# A nanobody against a halobacterial output domain

The surface we are looking at is a largely hydrophobic patch between a helix and a strand, bordered by loops that carry charged side chains. It belongs to a halobacterial output domain-containing protein from Halobacteria, and the binder covering it is a nanobody.

The target sequence, possibly one domain of the protein: MERTVEADKSVSYTLLCTVAEVESCRPTDLPVLQDTLDVDALDAMFASKSDESPRFEGSLTFEYSDSIVSIRSTPSVTISVSS

The starting nanobody: QVQLVESGGGLVQAGGSLRLSCAASGITVSTYYMGWYRQAPGKERELVAGIFRGSNVTYYADSVKGRFTISRDNAKNTVYLQMNSLKPEDTAVYYCAAINFAGGSALYWGQGTQVTVSS

The two are predicted to dock like this:
């Protein structure tokens, strides 16, 4: 499953919603994301800067809950989840 | 006093490999986002690879994914960049950095190590 992160949403929010949909559960049923990685750092990495600075063009991939999550920024931010 | 000291740069033929090391003092590498940046002549400094604090989650620029591997040795307080299948386009000064957030401004920089890839 793949989702584009909307401009008014964080990466972590979109990630949680997407994983919950793939795993057929509520986001509140998932493990605490902070236990897997630093959520504030994740959101900062892919956030649009107010000064229009170029953002990171690359990806990370990790296991979360029962899924594999990939996040890529080129040029939009997309989240891919497979279980 | 914080110091980041890079080593392992040099001249290598295309298709070759190098392993860069970043020895840290004054900080504990596992509590920072540690990253490798590079800057080629006439180009902007770019983030190449990073490793999240408190975890083994890593990220890579598209230009190096599948060829470069970042790792951390907490016992040696050292971060590594294994660089395989090197291309002339990888020629740059490589910098180790400790950053507060991934993609943010670095709190500490190393002096840099030159990597030159000949065809």
């Amino acid at each position: 499953m793949e989702r584009t992160v909307e401009a008014d949403k964080s990466v972590s929010y979109t990630l949680l919603c997407t994983v919950a949909e793939v795993e057929s559960c509520r986001p509140t049923d998932l493990p605490v994301l902070q236990d897997t990685l630093d959520v504030d750092a994740l959101d900062a990495m892919f956030a649009s800067k107010s000064d229009e600075s170029p953002r990171f063009e690359g990806s990370l991939t990790f296991e979360y809950s029962d899924s594999i999550v990939s996040i890529r920024s080129t040029p939009s931010v997309t989240i891919s989840v497979s279980s | 006093q914080v110091q980041l000291v890079e080593s392992g740069g040099g001249l290598v033929q295309a298709g070759g490999s190098l392993r860069l090391s970043c020895a840290a003092s004054g900080i504990t590498v596992s509590t920072y986002y540690m990253g490798w940046y590079r800057q080629a002549p006439g180009k902007e400094r770019e983030l190449v690879a990073g490793i999240f604090r408190g975890s083994n989650v890593t990220y890579y620029a598209d230009s190096v994914k599948g060829r470069f591997t970042i790792s951390r040795d907490n016992a040696k307080n050292t971060v590594y960049l294994q660089m395989n299948s090197l291309k002339p386009e990888d020629t740059a000064v490589y910098y180790c950095a400790a950053i507060n957030f991934a993609g943010g401004s670095a709190l500490y920089w190393g002096q840099g190590t030159q990597v030159t890839v000949s065809s």

Numbering runs sequentially along each chain, without an antibody scheme. Every structure and every effect on binding here is a computed estimate, and nothing has been measured.

At the start, the binder's CDR2 covers the patch with Phe52, Val57 and Tyr59, while its Arg53 forms a salt bridge with target Asp38. Its Phe101, in CDR3, rests on the helix at Ala41 and Ala44. From the framework, Leu47 meets target Phe56, Tyr60 and Asp62 make backbone hydrogen bonds with target Ser59 and Glu57, and Lys65 also bonds to Ser59.

Each trial mutates the best design so far, which we call the parent.

## Trial 1

We evaluate Y33F, Y59K, F101S and A102T together, and the predicted verdict is detrimental. In the parent, binder Tyr59 lies against target Met45, Phe56 and Leu60. Lysine brings a charge to that oily spot, while serine strips away the ring at 101. Either could hurt, but the variant has no reliable pose to check. Binder positions 33 and 102 had no stable contact to lose.

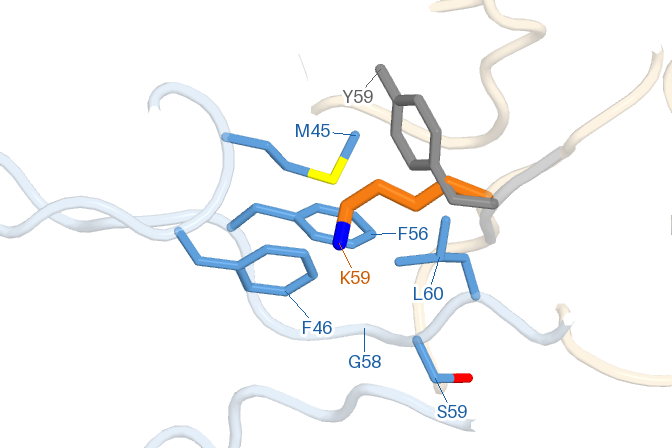
Y59K overlaid on the parent's pose near target Met45, Phe56 and Leu60, with the old side chain gray, the new one orange and target residues blue. Dashes in these pictures mark polar contacts in a single prediction; the text follows the consensus of the predictions, so the two can differ.

## Trial 2

Once F52P and Y59L are made, the binder is expected to grip more loosely than the parent. Its Phe52 normally spans target Leu37, Ala41, Leu42, Met45 and Leu60. Proline has far less reach and constrains the backbone, and leucine removes the neighboring ring at 59. The placement becomes uncertain, plausibly because too little of the patch is covered.

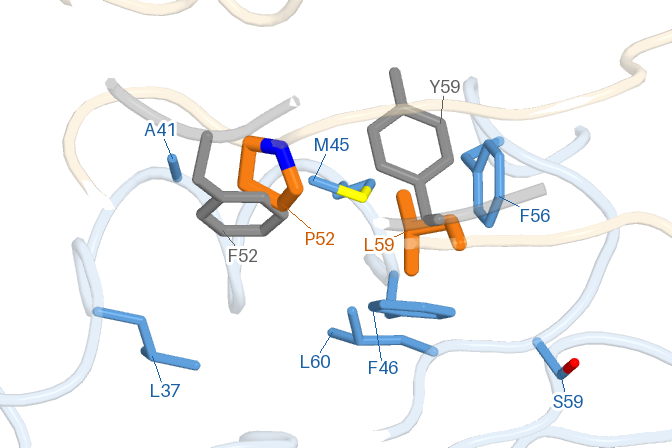
F52P and Y59L with target Leu37, Ala41, Met45, Phe56 and Leu60.

## Trial 3

The model suggests that F52Y, V57P, Y59G and F101M together hinder recognition of the target. Binder Val57 had rested on target Leu37 and Phe62. Proline there may distort CDR2, while position 52 gains a hydroxyl among hydrocarbons and two other rings disappear. With no dependable pose, we cannot divide the blame.

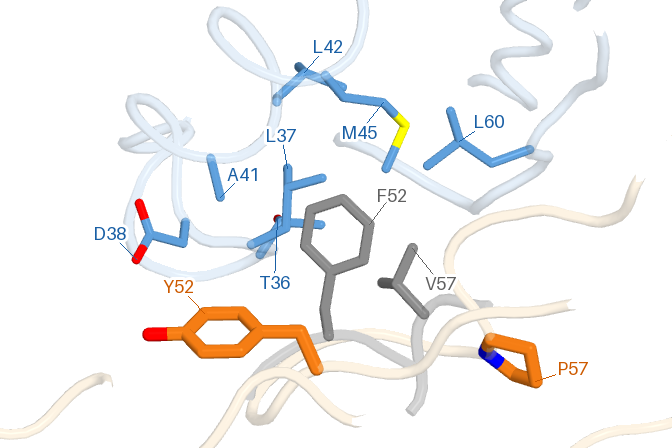
F52Y and V57P overlaid on the parent's pose, near target Leu37, Ala41, Leu42 and Leu60.

## Trial 4

R53M with G103Y is predicted to weaken binding. Methionine cannot keep the binder's salt bridge to target Asp38, which is the obvious suspect. However, binder Gly103, which had no lasting contact, also becomes a bulky ring that could disturb CDR3. The model finds no convincing arrangement for the complex.

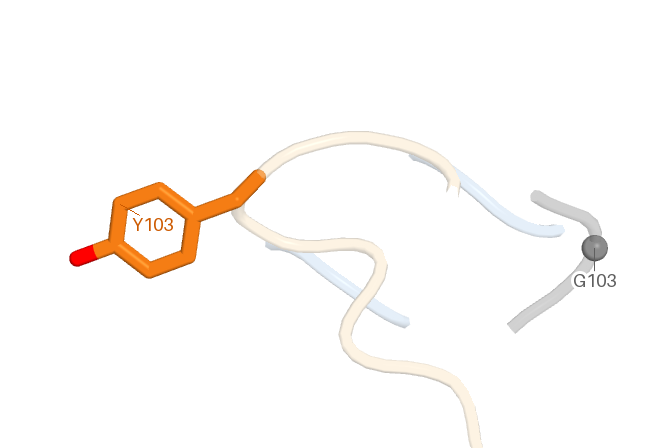
G103Y overlaid on the parent's pose, with no target residue near enough to draw.

## Trial 5

Looking at T58V and G103A, the computed verdict is favorable. Binder residue 58 only grazes target Leu60 and Thr61, adding Ser59 as a valine. Binder Ala103 now brushes target Lys49, while Phe101 loses target Ala41. These contacts hardly explain the gain, though alanine might steady CDR3. Both mutations go into the new parent.

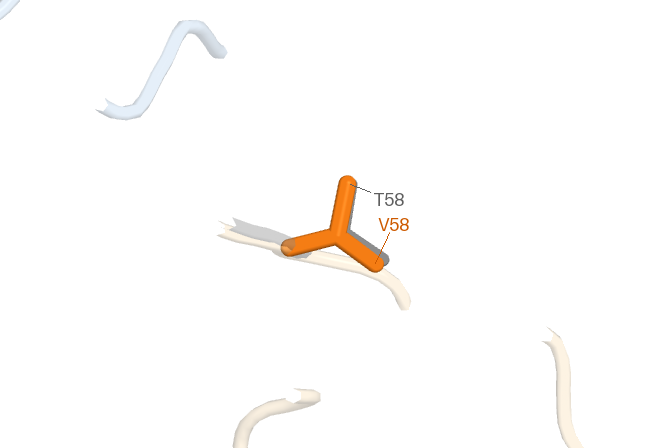
T58V, with no target residue close enough to show.

## Trial 6

We evaluate F52Y, R53H, Y59L and A102N, and the predicted verdict is strongly detrimental. Two of the binder's hydrophobic contacts change, and histidine, shorter than arginine and mostly neutral, is unlikely to keep the salt bridge with target Asp38. Binder Ala102 had only skimmed target Lys49, so CDR2 is the likelier cause. No trustworthy pose emerges.

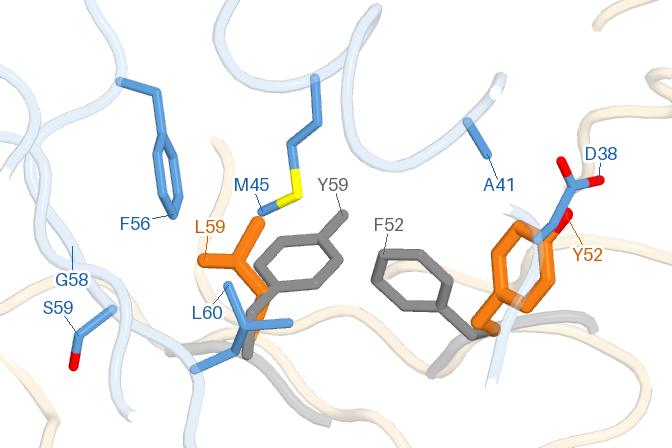
F52Y and Y59L overlaid on the parent's pose, near target Ala41, Met45, Phe56 and Leu60.

## Trial 7

With Y33W and F52L in place, the expected grip is looser than the parent's. In this parent, CDR1's Tyr33 hydrogen-bonds to target Asp38 and leans on Asp38 and Ala41. Tryptophan is bulkier and lacks that hydroxyl. Leucine keeps binder position 52 hydrophobic but probably covers less than the ring did. The new contacts cannot be established.

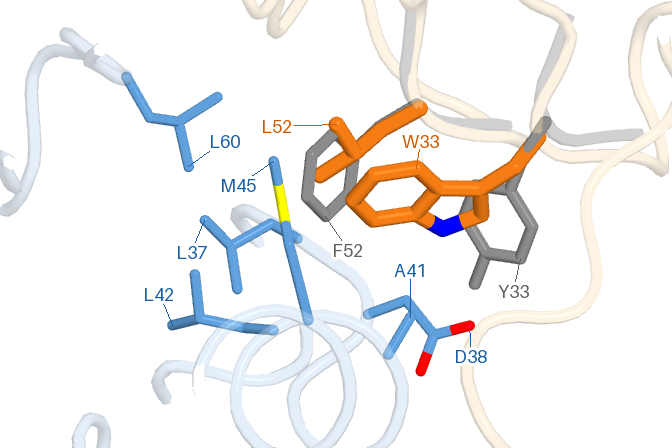
Y33W and F52L with target Leu37, Asp38, Ala41 and Met45.

## Trial 8

Our model suggests that Y59R with F101L greatly hinders recognition. Both of the binder's original rings touch target Met45 in this parent, so that side chain has two partners changed at once. Arginine also brings charge toward target Phe56 and Leu60. That seems a poor match, although the pose is too uncertain to confirm it.

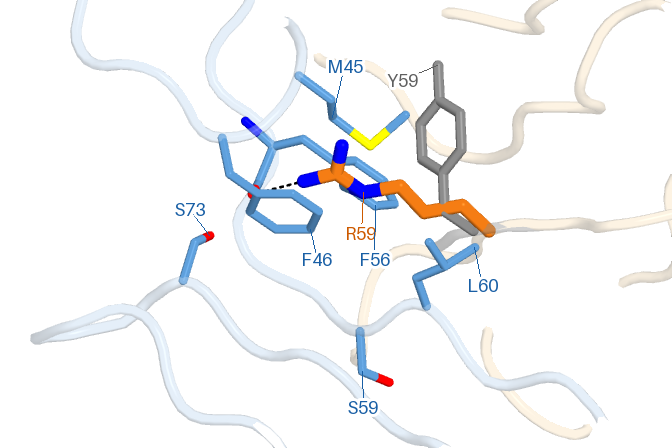
Y59R with target Met45, Phe56 and Leu60.

## Trial 9

Y33V with F52T is predicted to weaken binding sharply, and the binder has no settled position. Its valine cannot hydrogen-bond to target Asp38 through the side chain, and its threonine is small and partly polar where phenylalanine bridged helix and strand. Shortening both side chains probably leaves a gap around target Ala41.

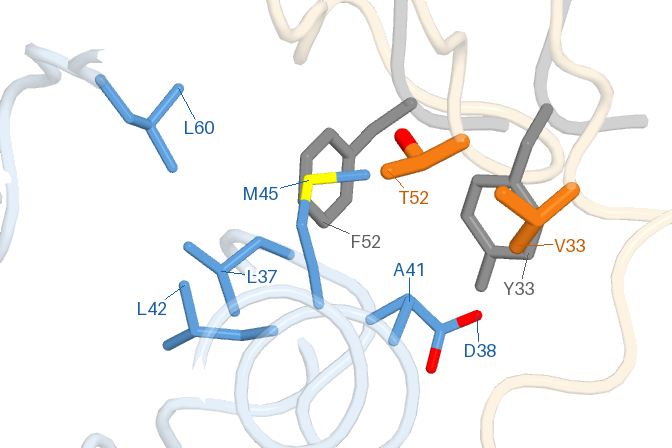
Y33V and F52T with target Asp38, Ala41, Leu42 and Met45.

## Trial 10

For Y33K and F101W, the computed verdict is strongly unfavorable. The binder gives up its tyrosine's hydrogen bond to target Asp38 and presents a larger ring to target Met45. Lysine could in principle pair with the aspartate, and tryptophan might crowd the helix, but without a credible pose both ideas remain guesses.

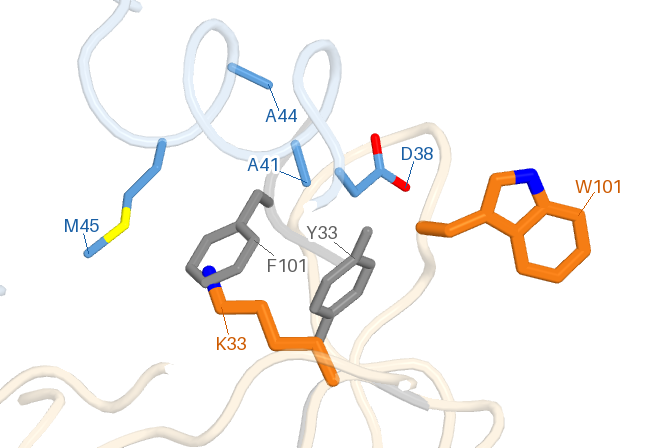
Y33K and F101W overlaid on the parent's pose, near target Asp38, Ala41, Ala44 and Met45.

## Trial 11

We evaluate Y33H and Y59D, and the prediction is strongly detrimental. Histidine may not reach target Asp38 as the binder's tyrosine did. The more suspicious change is at binder position 59, where a short, charged aspartate would pay to shed water against target Met45, Phe56 and Leu60. The model cannot place this variant reliably.

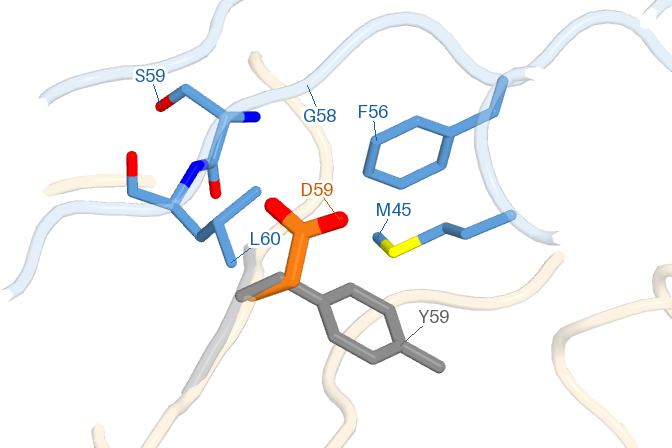
Y59D overlaid on the parent's pose, near target Met45, Phe56 and Leu60.

## Trial 12

Once F52N and A102R are made, the binder is expected to hold on much more loosely. Its asparagine offers a polar amide to the target's cluster of leucines and methionine. Its arginine introduces positive charge where alanine grazed target Lys49, so repulsion is possible too. Neither explanation can be checked, since the pose is unresolved.

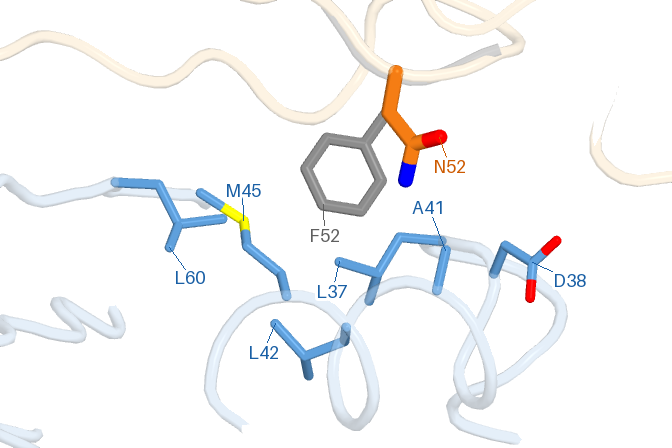
F52N overlaid on the parent's pose, near target Leu37, Ala41, Leu42, Met45 and Leu60.

## Trial 13

The model suggests that V58S with Y59M leaves recognition about the same. Binder residue 58 stays at the margin of the target strand. Binder Met59 keeps target Met45 and Phe56 but loses Leu60. So a ring is not indispensable here, and a long, flexible, nonpolar chain apparently substitutes. We keep the existing parent.

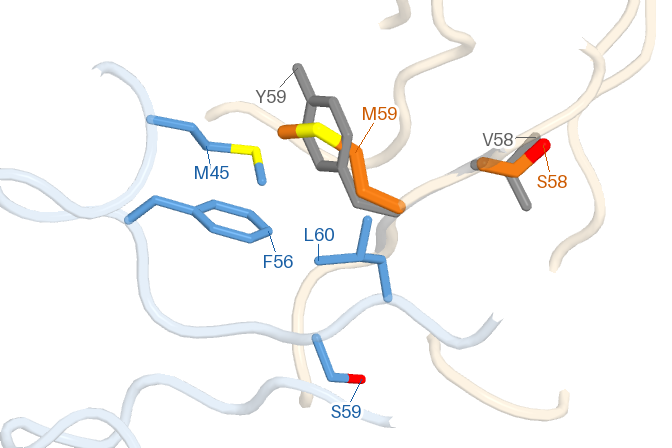
V58S and Y59M with target Met45, Phe56, Ser59 and Leu60.

## Trial 14

V57S with Y59V is predicted to weaken binding greatly, leaving no clear pose. Binder Val57 had covered target Leu37, Leu60 and Phe62, a poor setting for serine. At binder position 59, valine is nonpolar but much shorter than methionine. Reach and shape probably matter along with hydrophobicity, though the two mutations are not separated.

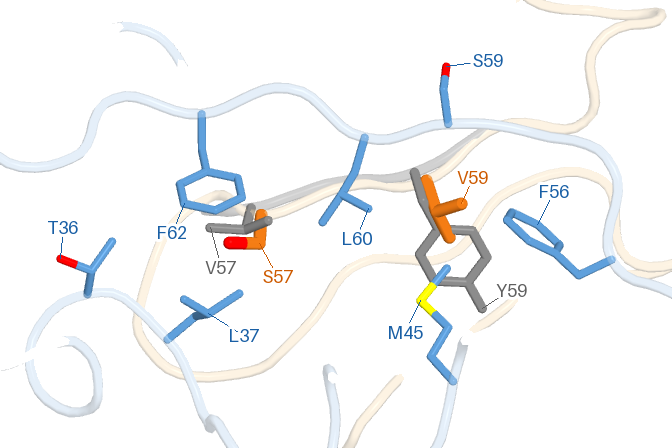
V57S and Y59V overlaid on the parent's pose, near target Leu37, Met45, Phe56, Leu60 and Phe62.

## Trial 15

Looking at T31N, Y33K, V58T and G104D, the computed verdict is favorable. Binder Asp104 now lies against target Ala44 and Met45, where glycine had no stable contact. Binder Phe101 shifts from target Met45 to Asp40 and Ala41, and Arg53 adds packing against target Asp38.

Meanwhile, binder Lys33 loses the tyrosine's hydrogen bond and only brushes target Ala41 and Met45. Position 31 remains out of contact and 58 remains marginal. The new CDR3 contacts may drive the gain, but nothing isolates them. Y33K also appeared in trial 10, so its company evidently matters. All four mutations are carried forward.

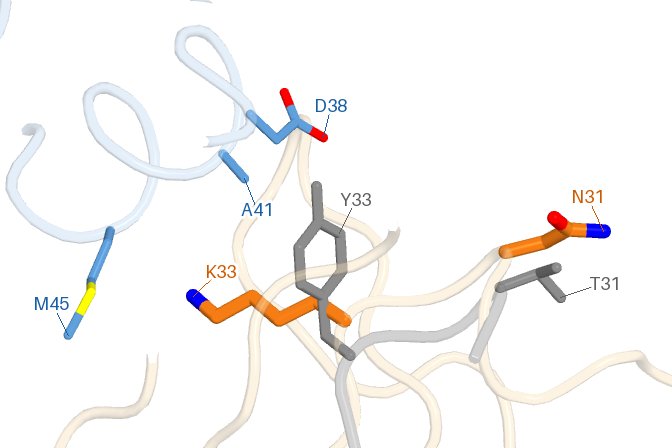
T31N and Y33K with target Asp38, Ala41 and Met45.

## Trial 16

We evaluate F52G, Y59F, A102V and D104I, and the predicted verdict is strongly detrimental. Glycine deletes the binder's ring from target Leu37, Ala41, Leu42 and Leu60, and isoleucine replaces the aspartate beside the helix. Position 59 keeps its ring, and 102 had only grazed target Ala44. The hole at 52 is our leading suspect, with no firm pose to confirm it.

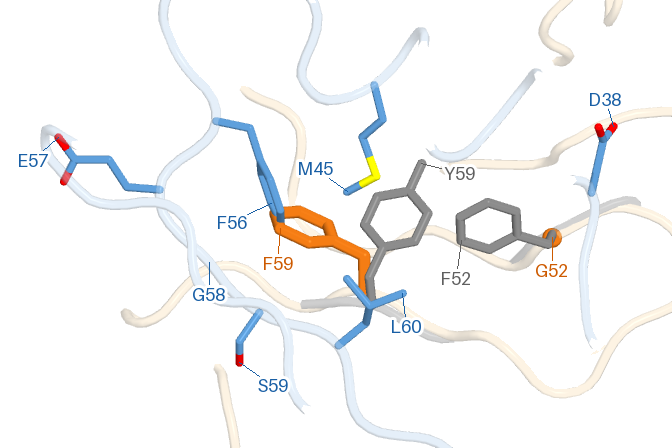
F52G and Y59F overlaid on the parent's pose, near target Asp38, Met45, Phe56 and Leu60.

## Trial 17

With F52L and D104E, the expected grip is much looser than the parent's. Both look conservative, yet no reliable pose survives. Binder residue 52 stays hydrophobic but loses its flat ring, and residue 104 keeps its charge but grows longer beside target Ala44 and Met45. We can infer that at least one site is sensitive to shape.

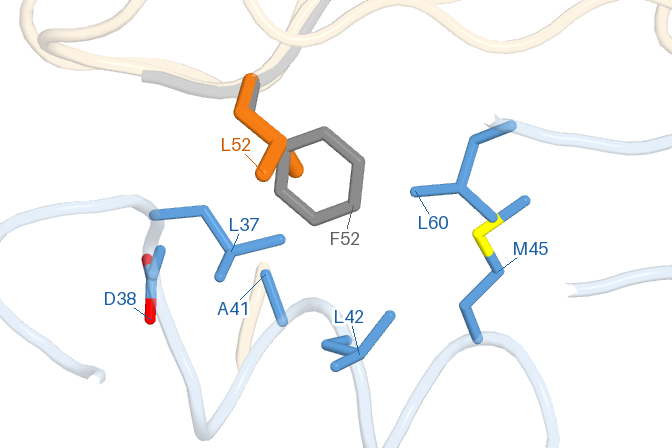
F52L overlaid on the parent's pose, near target Leu37, Ala41, Leu42 and Leu60.

## Trial 18

Our model suggests that K33N with Y59F greatly enhances recognition. Binder Asn33 restores a hydrogen bond to target Asp38, its amide being a good donor to a carboxylate. Binder Phe59 keeps target Met45, Phe56 and Leu60, with no hydroxyl to accommodate among them.

Elsewhere in the binder, Ala61 gains target Phe56, Phe101 trades target Asp40 for Met45, and Asp104 forms a salt bridge with target Lys49. The whole interface seems to seat better, although neither mutation can take sole credit. This becomes the parent.

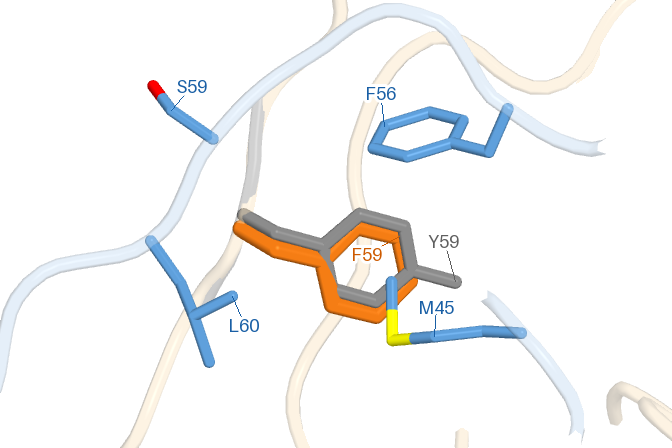
Y59F with target Met45, Phe56, Ser59 and Leu60.

## Trial 19

V57I with F101V is predicted to weaken binding. Binder Ile57 keeps target Leu37 and Phe62 and adds Thr36. But binder Val101 reaches only target Ala41, losing Ala44 and Met45, and binder Phe52 exchanges target Met45 for Asp38. Uncovering the helix, especially Met45, probably outweighs the extra contact. The parent stays.

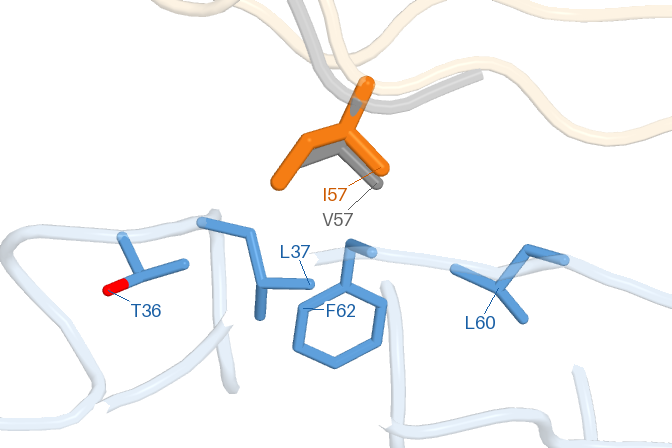
V57I with target Thr36, Leu37, Leu60 and Phe62.

## What this target wants from a binder

The best design comes from trial 18. It carries T31N, Y33N, Y59F, G103A and G104D, has a confidently modelled interface, and is predicted to bind far better than the start.

Its sequence is: QVQLVESGGGLVQAGGSLRLSCAASGITVSNYNMGWYRQAPGKERELVAGIFRGSNVTFYADSVKGRFTISRDNAKNTVYLQMNSLKPEDTAVYYCAAINFAADSALYWGQGTQVTVSS

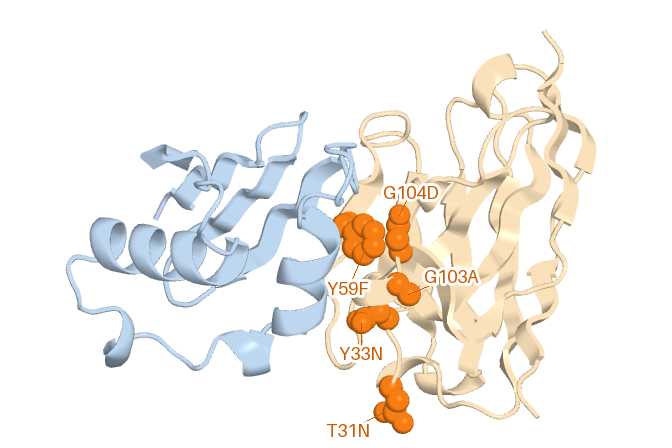
The final complex, with the target pale blue, the binder pale orange and side chains that differ from the start as orange spheres.

The predictions favor a hydrophobic center, with binder phenylalanines at 52, 59 and 101 converging on target Met45. Every variant that replaces Phe52 or Phe101 fares worse, though always alongside other mutations. Position 59 also accepts tyrosine or methionine. Binder Val57 completes the cover over target Leu37 and Phe62.

At the rim, they favor polar partners: binder Asn33 and Arg53 for target Asp38, and binder Asp104 for target Lys49. The framework's hydrogen bonds to target Glu57 and Ser59 persist from start to finish, as does its packing on Phe56. Binder position 58 appears tolerant of small side chains.

What the predictions discourage is shrinking the central rings, putting charge or small polar groups into the hydrophobic patch, and giving up the salt bridge to target Asp38.